User: The target is an (S)-ureidoglycine aminohydrolase cupin domain-containing protein from unclassified Elusimicrobiota, possibly just one domain of it, and the binder is a nanobody.

Target sequence: MRKITVIKPDEAFLRARAVRNWPVWESPVAQFDWQYGEDEACLFLEGKAVVSWPSGSATIAAGDFVVFPKSLSCRWEVLEPVKKHYKSGIFVEAE

Starting nanobody: DVQLVESGGGLVQPGGSLRLSCAASESQILSDTIAWYRQGPGEQRELVAVIQSGGKANYADSVKGRFTISRDNAKNMVYLLMSNLRPEDTAVYYCNRFGSEPWGQGTQVTVSS

Backbone model:
Amino acid sequence: MRKITVIKPDEAFLRARAVRNWPVWESPVAQFDWQYGEDEACLFLEGKAVVSWPSGSATIAAGDFVVFPKSLSCRWEVLEPVKKHYKSGIFVEAE
Amino acid sequence: DVQLVESGGGLVQPGGSLRLSCAASESQILSDTIAWYRQGPGEQRELVAVIQSGGKANYADSVKGRFTISRDNAKNMVYLLMSNLRPEDTAVYYCNRFGSEPWGQGTQVTVSS
């Protein structure tokens, strides 16, 4: 399984991929388990979440760009209401 | 315009059961992740249950073991079976595509003796 990747993208990175045109996902404070059937890339616009799996965890906040690998089974803890752009079926290499 | 419509709410005694239904008015929901949320009096809306397109379900700790989310793809329906209901389950219940707007009108569940 590929690792979760979290970066702070610049605007050139986002424009090249049209990230701000991707669909939006929102959540109140919440906790849920999730299984990724496809790679998914996200840009967090608002909020904060912790995503954990058996071998680690990642804290993701507004301004972060994150890629979740296919086959990841994890637990989401939305700590502050989240708004994010997302796109499934896409893998983006970290620079 | 795709909106999910909630139904099946009502008044029930503590310990009772209800089944809520979530139906799409114009499109199939077979590939969507569907969630039930609820909002009690004076409370913020909270996530209750989620069912992924493949059928994997997840539940809030407060309802684990009492509520079951399920989907019937042939009928294009998602259900929330609520058992052993308690007064604190009193709320308006909403179903939606996970993380999306708009919200429907919801269906009222009242647990009272």

Where do they meet?

Expert: Mainly along the target's stretch from Val24 to Gln35, mostly strand, which includes the aromatic Trp25, Phe32 and Trp34 and the acidic Glu26 and Asp33. The nanobody reaches it with its binding loops, CDR1, CDR2 and CDR3, and with framework residues: Tyr37 rests on the target's Pro28, and Leu47 on Ala30 and Phe32. Numbering is sequential along each chain and follows no antibody scheme. All structures and binding effects here are computed, and however plausible, none is measured.

User: What happens with tyrosine in place of the binder's Gly99, in CDR3?

Expert: It scores far below the starting design. Gly99 makes a backbone-to-backbone hydrogen bond with the target's Glu26, while the tyrosine design has no reliable predicted pose. Glycine takes little room and allows unusual backbone angles, so a ring may crowd or reshape this close approach.

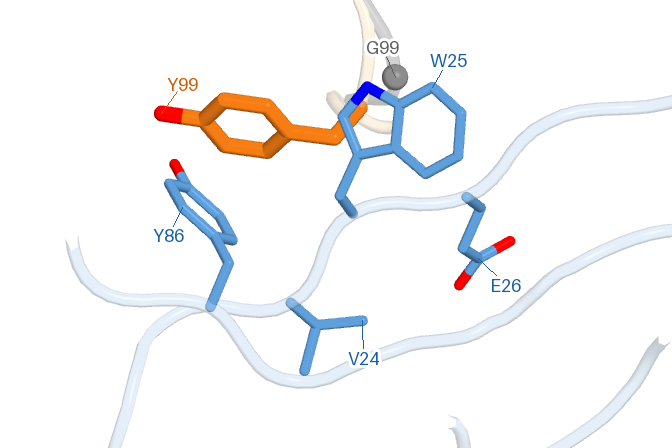
Tyrosine in place of Gly99, laid onto the earlier pose near the target's Trp25, Glu26 and Tyr86, with the old residue gray, the new one orange and target residues blue. Dashes in these pictures mark polar contacts in a single prediction; only those that persist from model to model count as bonds in the text.

User: And leucine in place of Phe98 with methionine in place of Glu101, both in CDR3?

Expert: The modelled interaction gets much weaker than the starting design's. Phe98 nestles against the target's Trp25, Phe32 and Trp34, while Glu101 sits near the like-charged Glu26. The pair removes a possible repulsion but also an aromatic ring, and with no dependable pose, this design alone cannot separate the effects.

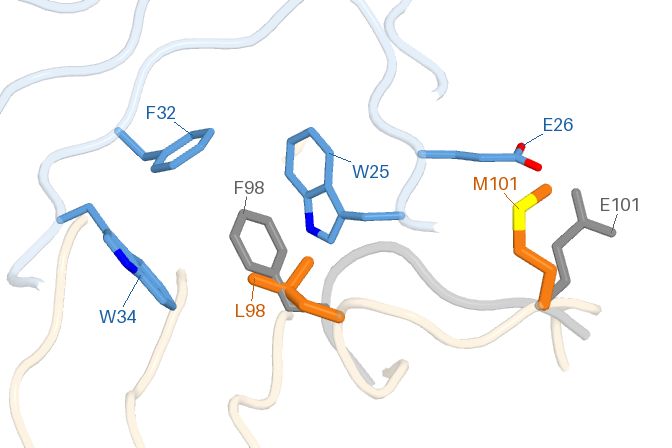
Leucine at 98 and methionine at 101, laid onto the earlier pose beside the target's Trp25, Glu26, Phe32 and Trp34.

User: What about arginine in place of Asn58, in CDR2?

Expert: This scores well below the start. Asn58 lies against the target's Phe32 and Asp33, hydrogen bonding to both the backbone and side chain of Asp33. Arginine could in principle pair with that acid, but no trustworthy pose emerges, perhaps because it is too long for the space.

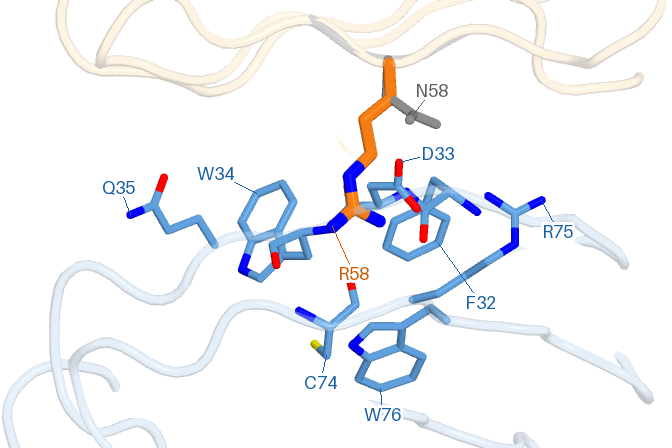
Arginine in place of Asn58, laid onto the earlier pose near the target's Phe32, Asp33, Trp34 and Arg75.

User: How does tryptophan in place of Gly99 fare?

Expert: Against the start, the modelled interaction weakens greatly. The complex is too uncertain to show whether the backbone bond to the target's Glu26 survives. As with tyrosine, bulk is a likely obstacle.

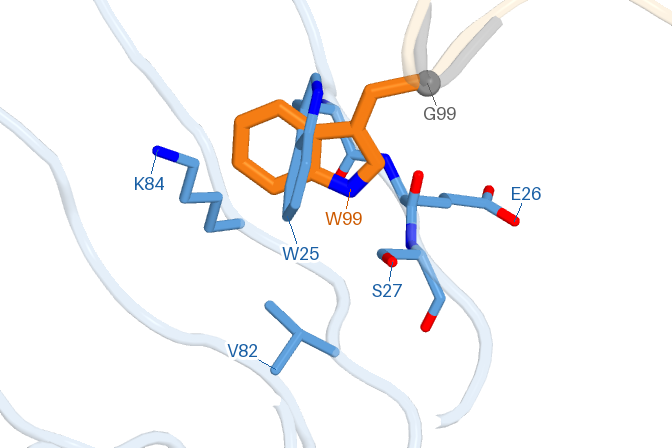
Tryptophan in place of Gly99, laid onto the earlier pose by the target's Trp25, Glu26 and Ser27.

User: And arginine in place of Gly99?

Expert: It lands far below the starting design. Although glycine's partner, the target's Glu26, is acidic, a flexible positive side chain yields no settled pose. That suggests backbone fit matters more here than charge.

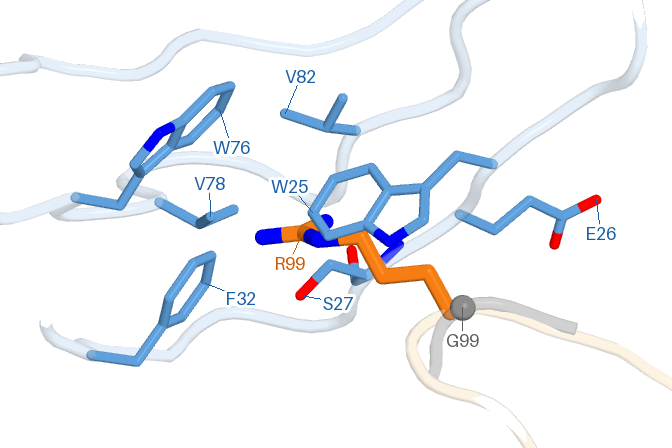
Arginine in place of Gly99, laid onto the earlier pose near the target's Trp25, Glu26, Phe32 and Trp76.

User: What does methionine in place of Phe98 do?

Expert: The modelled interaction becomes much weaker than at the start, and the binder's placement is uncertain. Methionine is hydrophobic, but it lacks the flat, rigid face that phenylalanine offers the target's Trp25, Phe32 and Trp34.

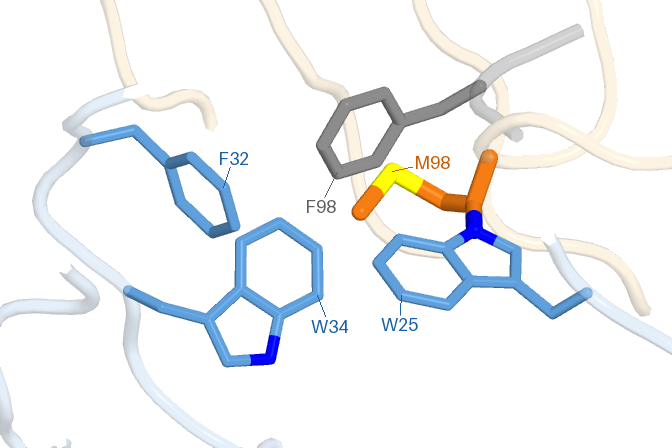
Methionine in place of Phe98, with the target's Trp25, Phe32 and Trp34.

User: And leucine in place of Phe98, by itself?

Expert: That scores far below the start, again without a credible pose. Leucine probably fills the space among the target's aromatic rings less well. This substitution is enough to produce a large drop, so the earlier pair says little about methionine at 101.

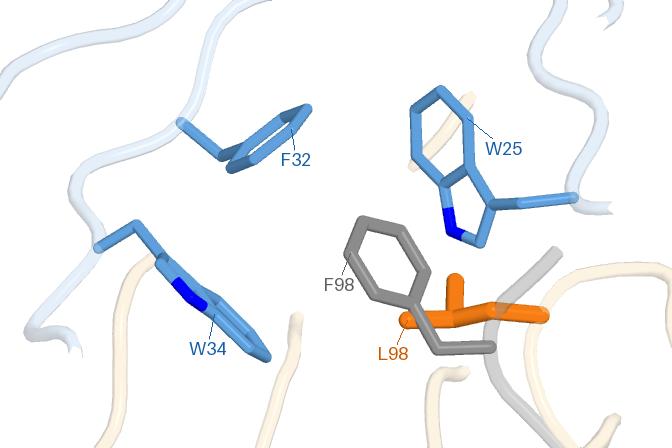
Leucine in place of Phe98, laid onto the earlier pose among the target's Trp25, Phe32 and Trp34.

User: What about valine in place of Phe98 with lysine in place of Gly99?

Expert: Together they make the modelled interaction far weaker than the starting one. They shrink the side chain facing the target's aromatic cluster and add a long one where the backbone meets Glu26. No reliable pose results, and either could be responsible.

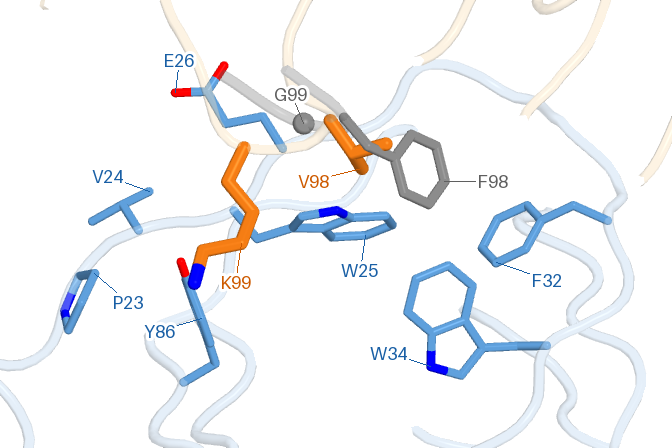
Valine at 98 and lysine at 99, laid onto the earlier pose near the target's Trp25, Glu26, Phe32 and Trp34.

User: In CDR1, what about methionine in place of Thr33?

Expert: The design scores a long way below the start. The binder's Thr33 rests on the target's Trp34, whereas with methionine the binder cannot be placed with confidence. A longer side chain may not fit against that ring.

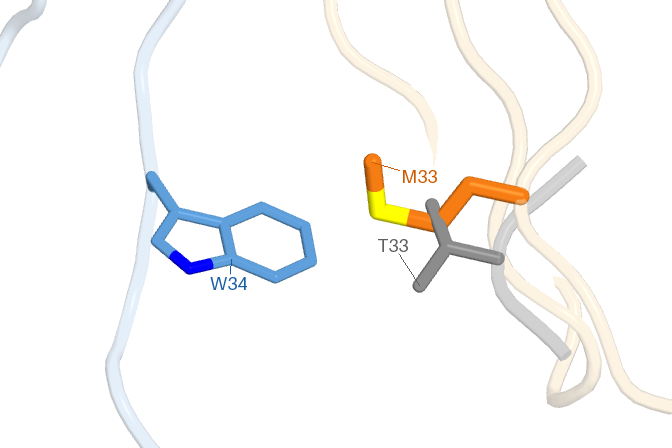
Methionine in place of Thr33, beside the target's Trp34.

User: And isoleucine in place of Lys56, in CDR2, with histidine in place of Gly99?

Expert: The modelled interaction is much weaker than the start's, with no dependable pose. Lys56 only grazes the target's Gln35, while Gly99 bonds to the backbone of Glu26. The other substitutions at 99 make histidine the likelier cause, though neither change is tested alone.

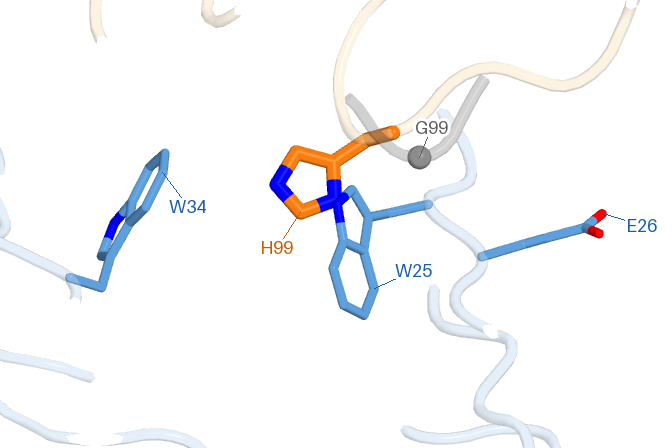
Histidine in place of Gly99, laid onto the earlier pose near the target's Trp25, Glu26 and Trp34.

User: What happens with arginine in place of Glu101?

Expert: It scores above the starting design and becomes the best design so far. Glu101 puts a negative charge near the target's Glu26, whereas Arg101 lies against that residue and forms a salt bridge with it. Turning repulsion into attraction plausibly explains the gain, and the arginine is carried forward.

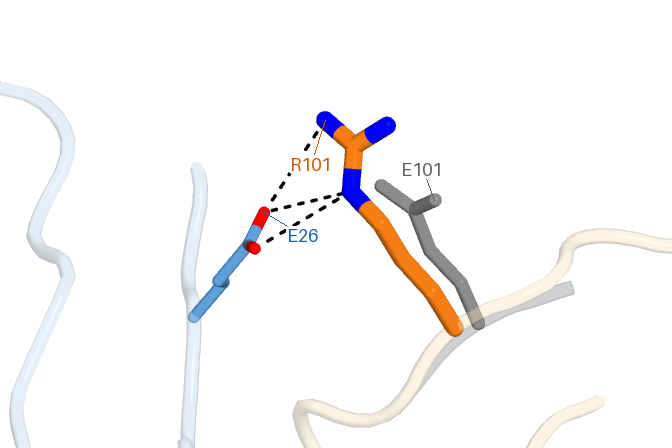
Arginine in place of Glu101, with the target's Glu26.

User: On that design, what about serine in place of Asn58?

Expert: The modelled interaction gets much stronger, so the best design so far now carries Ser58 and Arg101. Serine keeps the contact with the target's Phe32 and Asp33 and the hydrogen bond to Asp33's backbone, but loses the bond to its side chain. The contacts alone don't explain the gain; a smaller residue may let the chains sit together more comfortably.

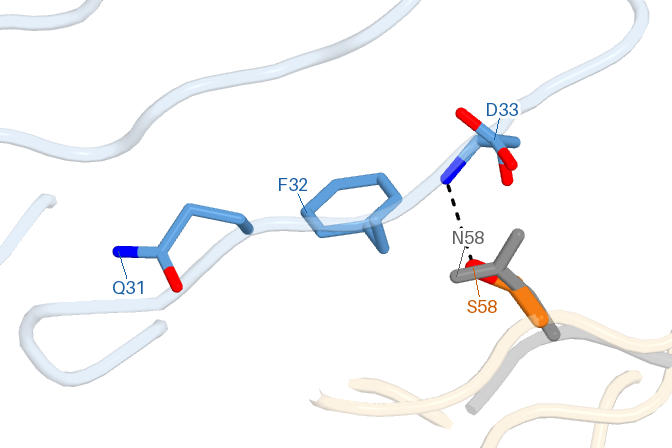
Serine in place of Asn58, beside the target's Gln31, Phe32 and Asp33.

User: And asparagine in place of Gly99 with lysine in place of Arg101?

Expert: This scores far below the best design so far. Asn99 touches the target's Trp25 and Tyr86 and hydrogen bonds to Tyr86, and the binder's Phe98 gains a backbone hydrogen bond to Trp25. However, Gly99's backbone bond to Glu26 is gone, as is the salt bridge, since Lys101 makes no lasting contact. The new bonds apparently cannot make up for letting go of Glu26, though neither substitution is isolated.

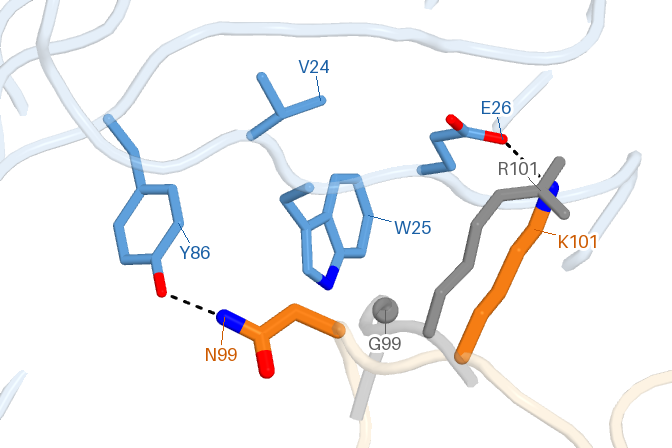
Asparagine at 99 and lysine at 101, with the target's Val24, Trp25, Glu26 and Tyr86.

User: What about proline in place of Thr33 with phenylalanine in place of Lys56?

Expert: The pair scores above the best design so far, and both substitutions are kept. Pro33 rests on the target's Trp34, as threonine does. Where Lys56 only brushes the target's Gln35 and Ser73, Phe56 lies across Asp33, Trp34 and Gln35, and the binder's Val50 now meets Trp34 too. Fuller burial of that tryptophan may be the benefit, but the credit belongs to the pair.

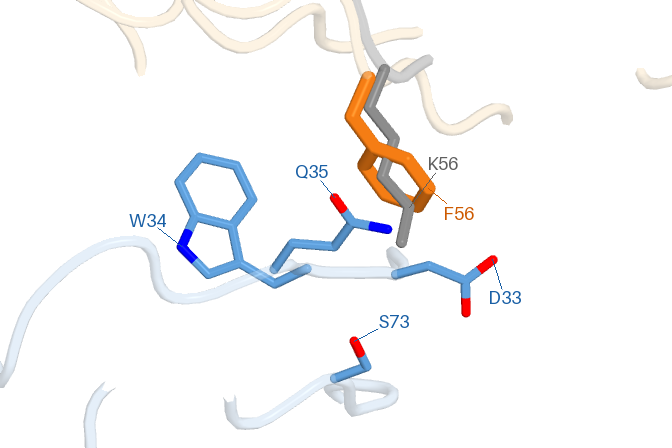
Phenylalanine in place of Lys56, with the target's Asp33, Trp34, Gln35 and Ser73.

User: And tyrosine in place of Gln52, in CDR2, with leucine in place of Ser58?

Expert: Compared with the best design so far, the modelled interaction weakens sharply. Gln52 leans on the target's Trp34 and hydrogen bonds to the backbone of Gln35, while Ser58 bonds to the backbone of Asp33. Enlarging both may disrupt this polar fit, but the pose is too uncertain to tell.

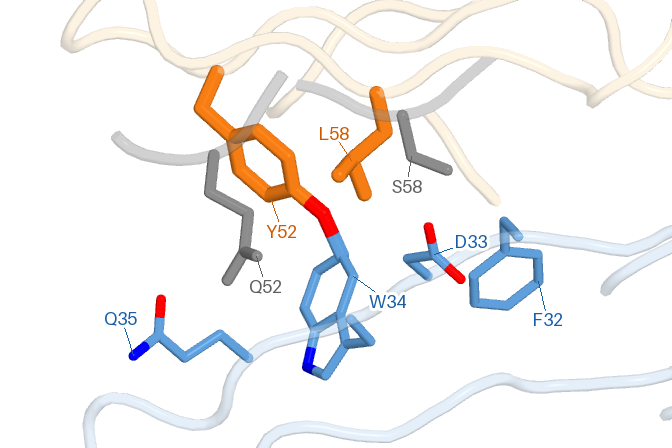
Tyrosine at 52 and leucine at 58, with the target's Phe32, Asp33, Trp34 and Gln35.

User: What does leucine in place of Ser58 do alone?

Expert: It scores far below the best design so far. Leu58 touches the target's Asp33 and Trp34, but loses serine's contact with Phe32 and its hydrogen bond to Asp33's backbone. The binder's Gln52 also loses its bond to Gln35, and Phe56 comes away from Asp33 and Trp34. The larger side chain seems to dislodge its CDR2 neighbours, which leaves the effect of tyrosine at 52 unknown.

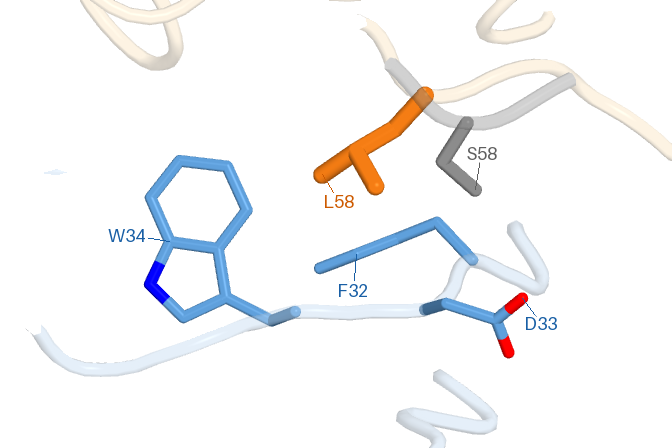
Leucine in place of Ser58, beside the target's Phe32, Asp33 and Trp34.

User: And aspartate in place of Phe98?

Expert: The modelled interaction is far weaker than in the best design so far, and no reliable pose remains. A short, charged side chain replaces the ring set against the target's Trp25, Phe32 and Trp34, probably sacrificing packing and placing a charge in hydrophobic surroundings.

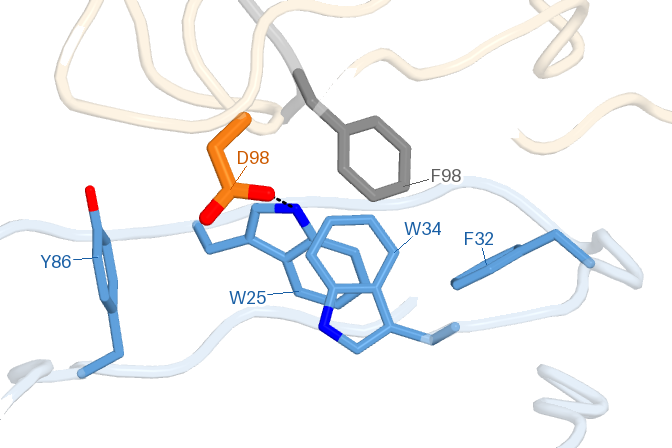
Aspartate in place of Phe98, with the target's Trp25, Phe32, Trp34 and Tyr86.

User: Which design is best overall?

Expert: The one with Pro33, Phe56, Ser58 and Arg101. It scores far above the start, and its interface is predicted with confidence.

Final nanobody: DVQLVESGGGLVQPGGSLRLSCAASESQILSDPIAWYRQGPGEQRELVAVIQSGGFASYADSVKGRFTISRDNAKNMVYLLMSNLRPEDTAVYYCNRFGSRPWGQGTQVTVSS

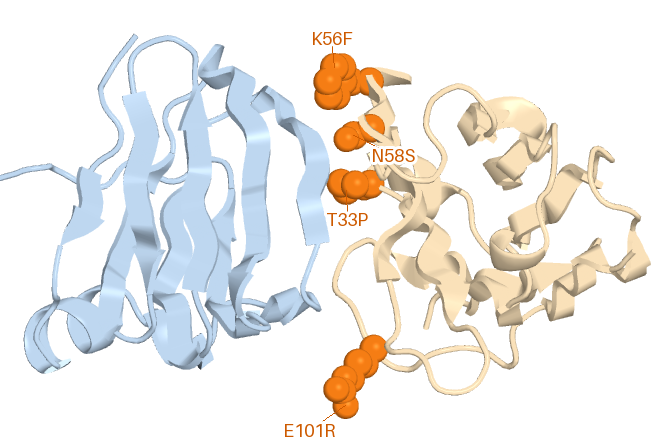
The whole final complex, with the target pale blue, the binder pale orange and the side chains that differ from the start as orange spheres.

User: What does this target want from a binder?

Expert: The predictions favor covering its aromatic patch while hydrogen bonding to the backbone nearby. In CDR3, that means phenylalanine at 98 against the target's Trp25, Phe32 and Trp34, glycine at 99 for the backbone bond to Glu26, and arginine at 101 to pair with Glu26's charge. In CDR2, they favor a small polar serine at 58 by the backbone of the target's Asp33, with Gln52 retained at the backbone of Gln35. Compact Pro33 and aromatic Phe56 are favored as a pair around Trp34, supported by Val50, while Leu47 covers the target's Ala30 and Phe32. The binder's Lys64 remains near the like-charged Arg75 of the target, and changing it is untested.

The predictions argue against aliphatic or acidic residues at 98, any of the side chains tried at 99, arginine or leucine at 58, methionine at 33, and a negative charge at 101.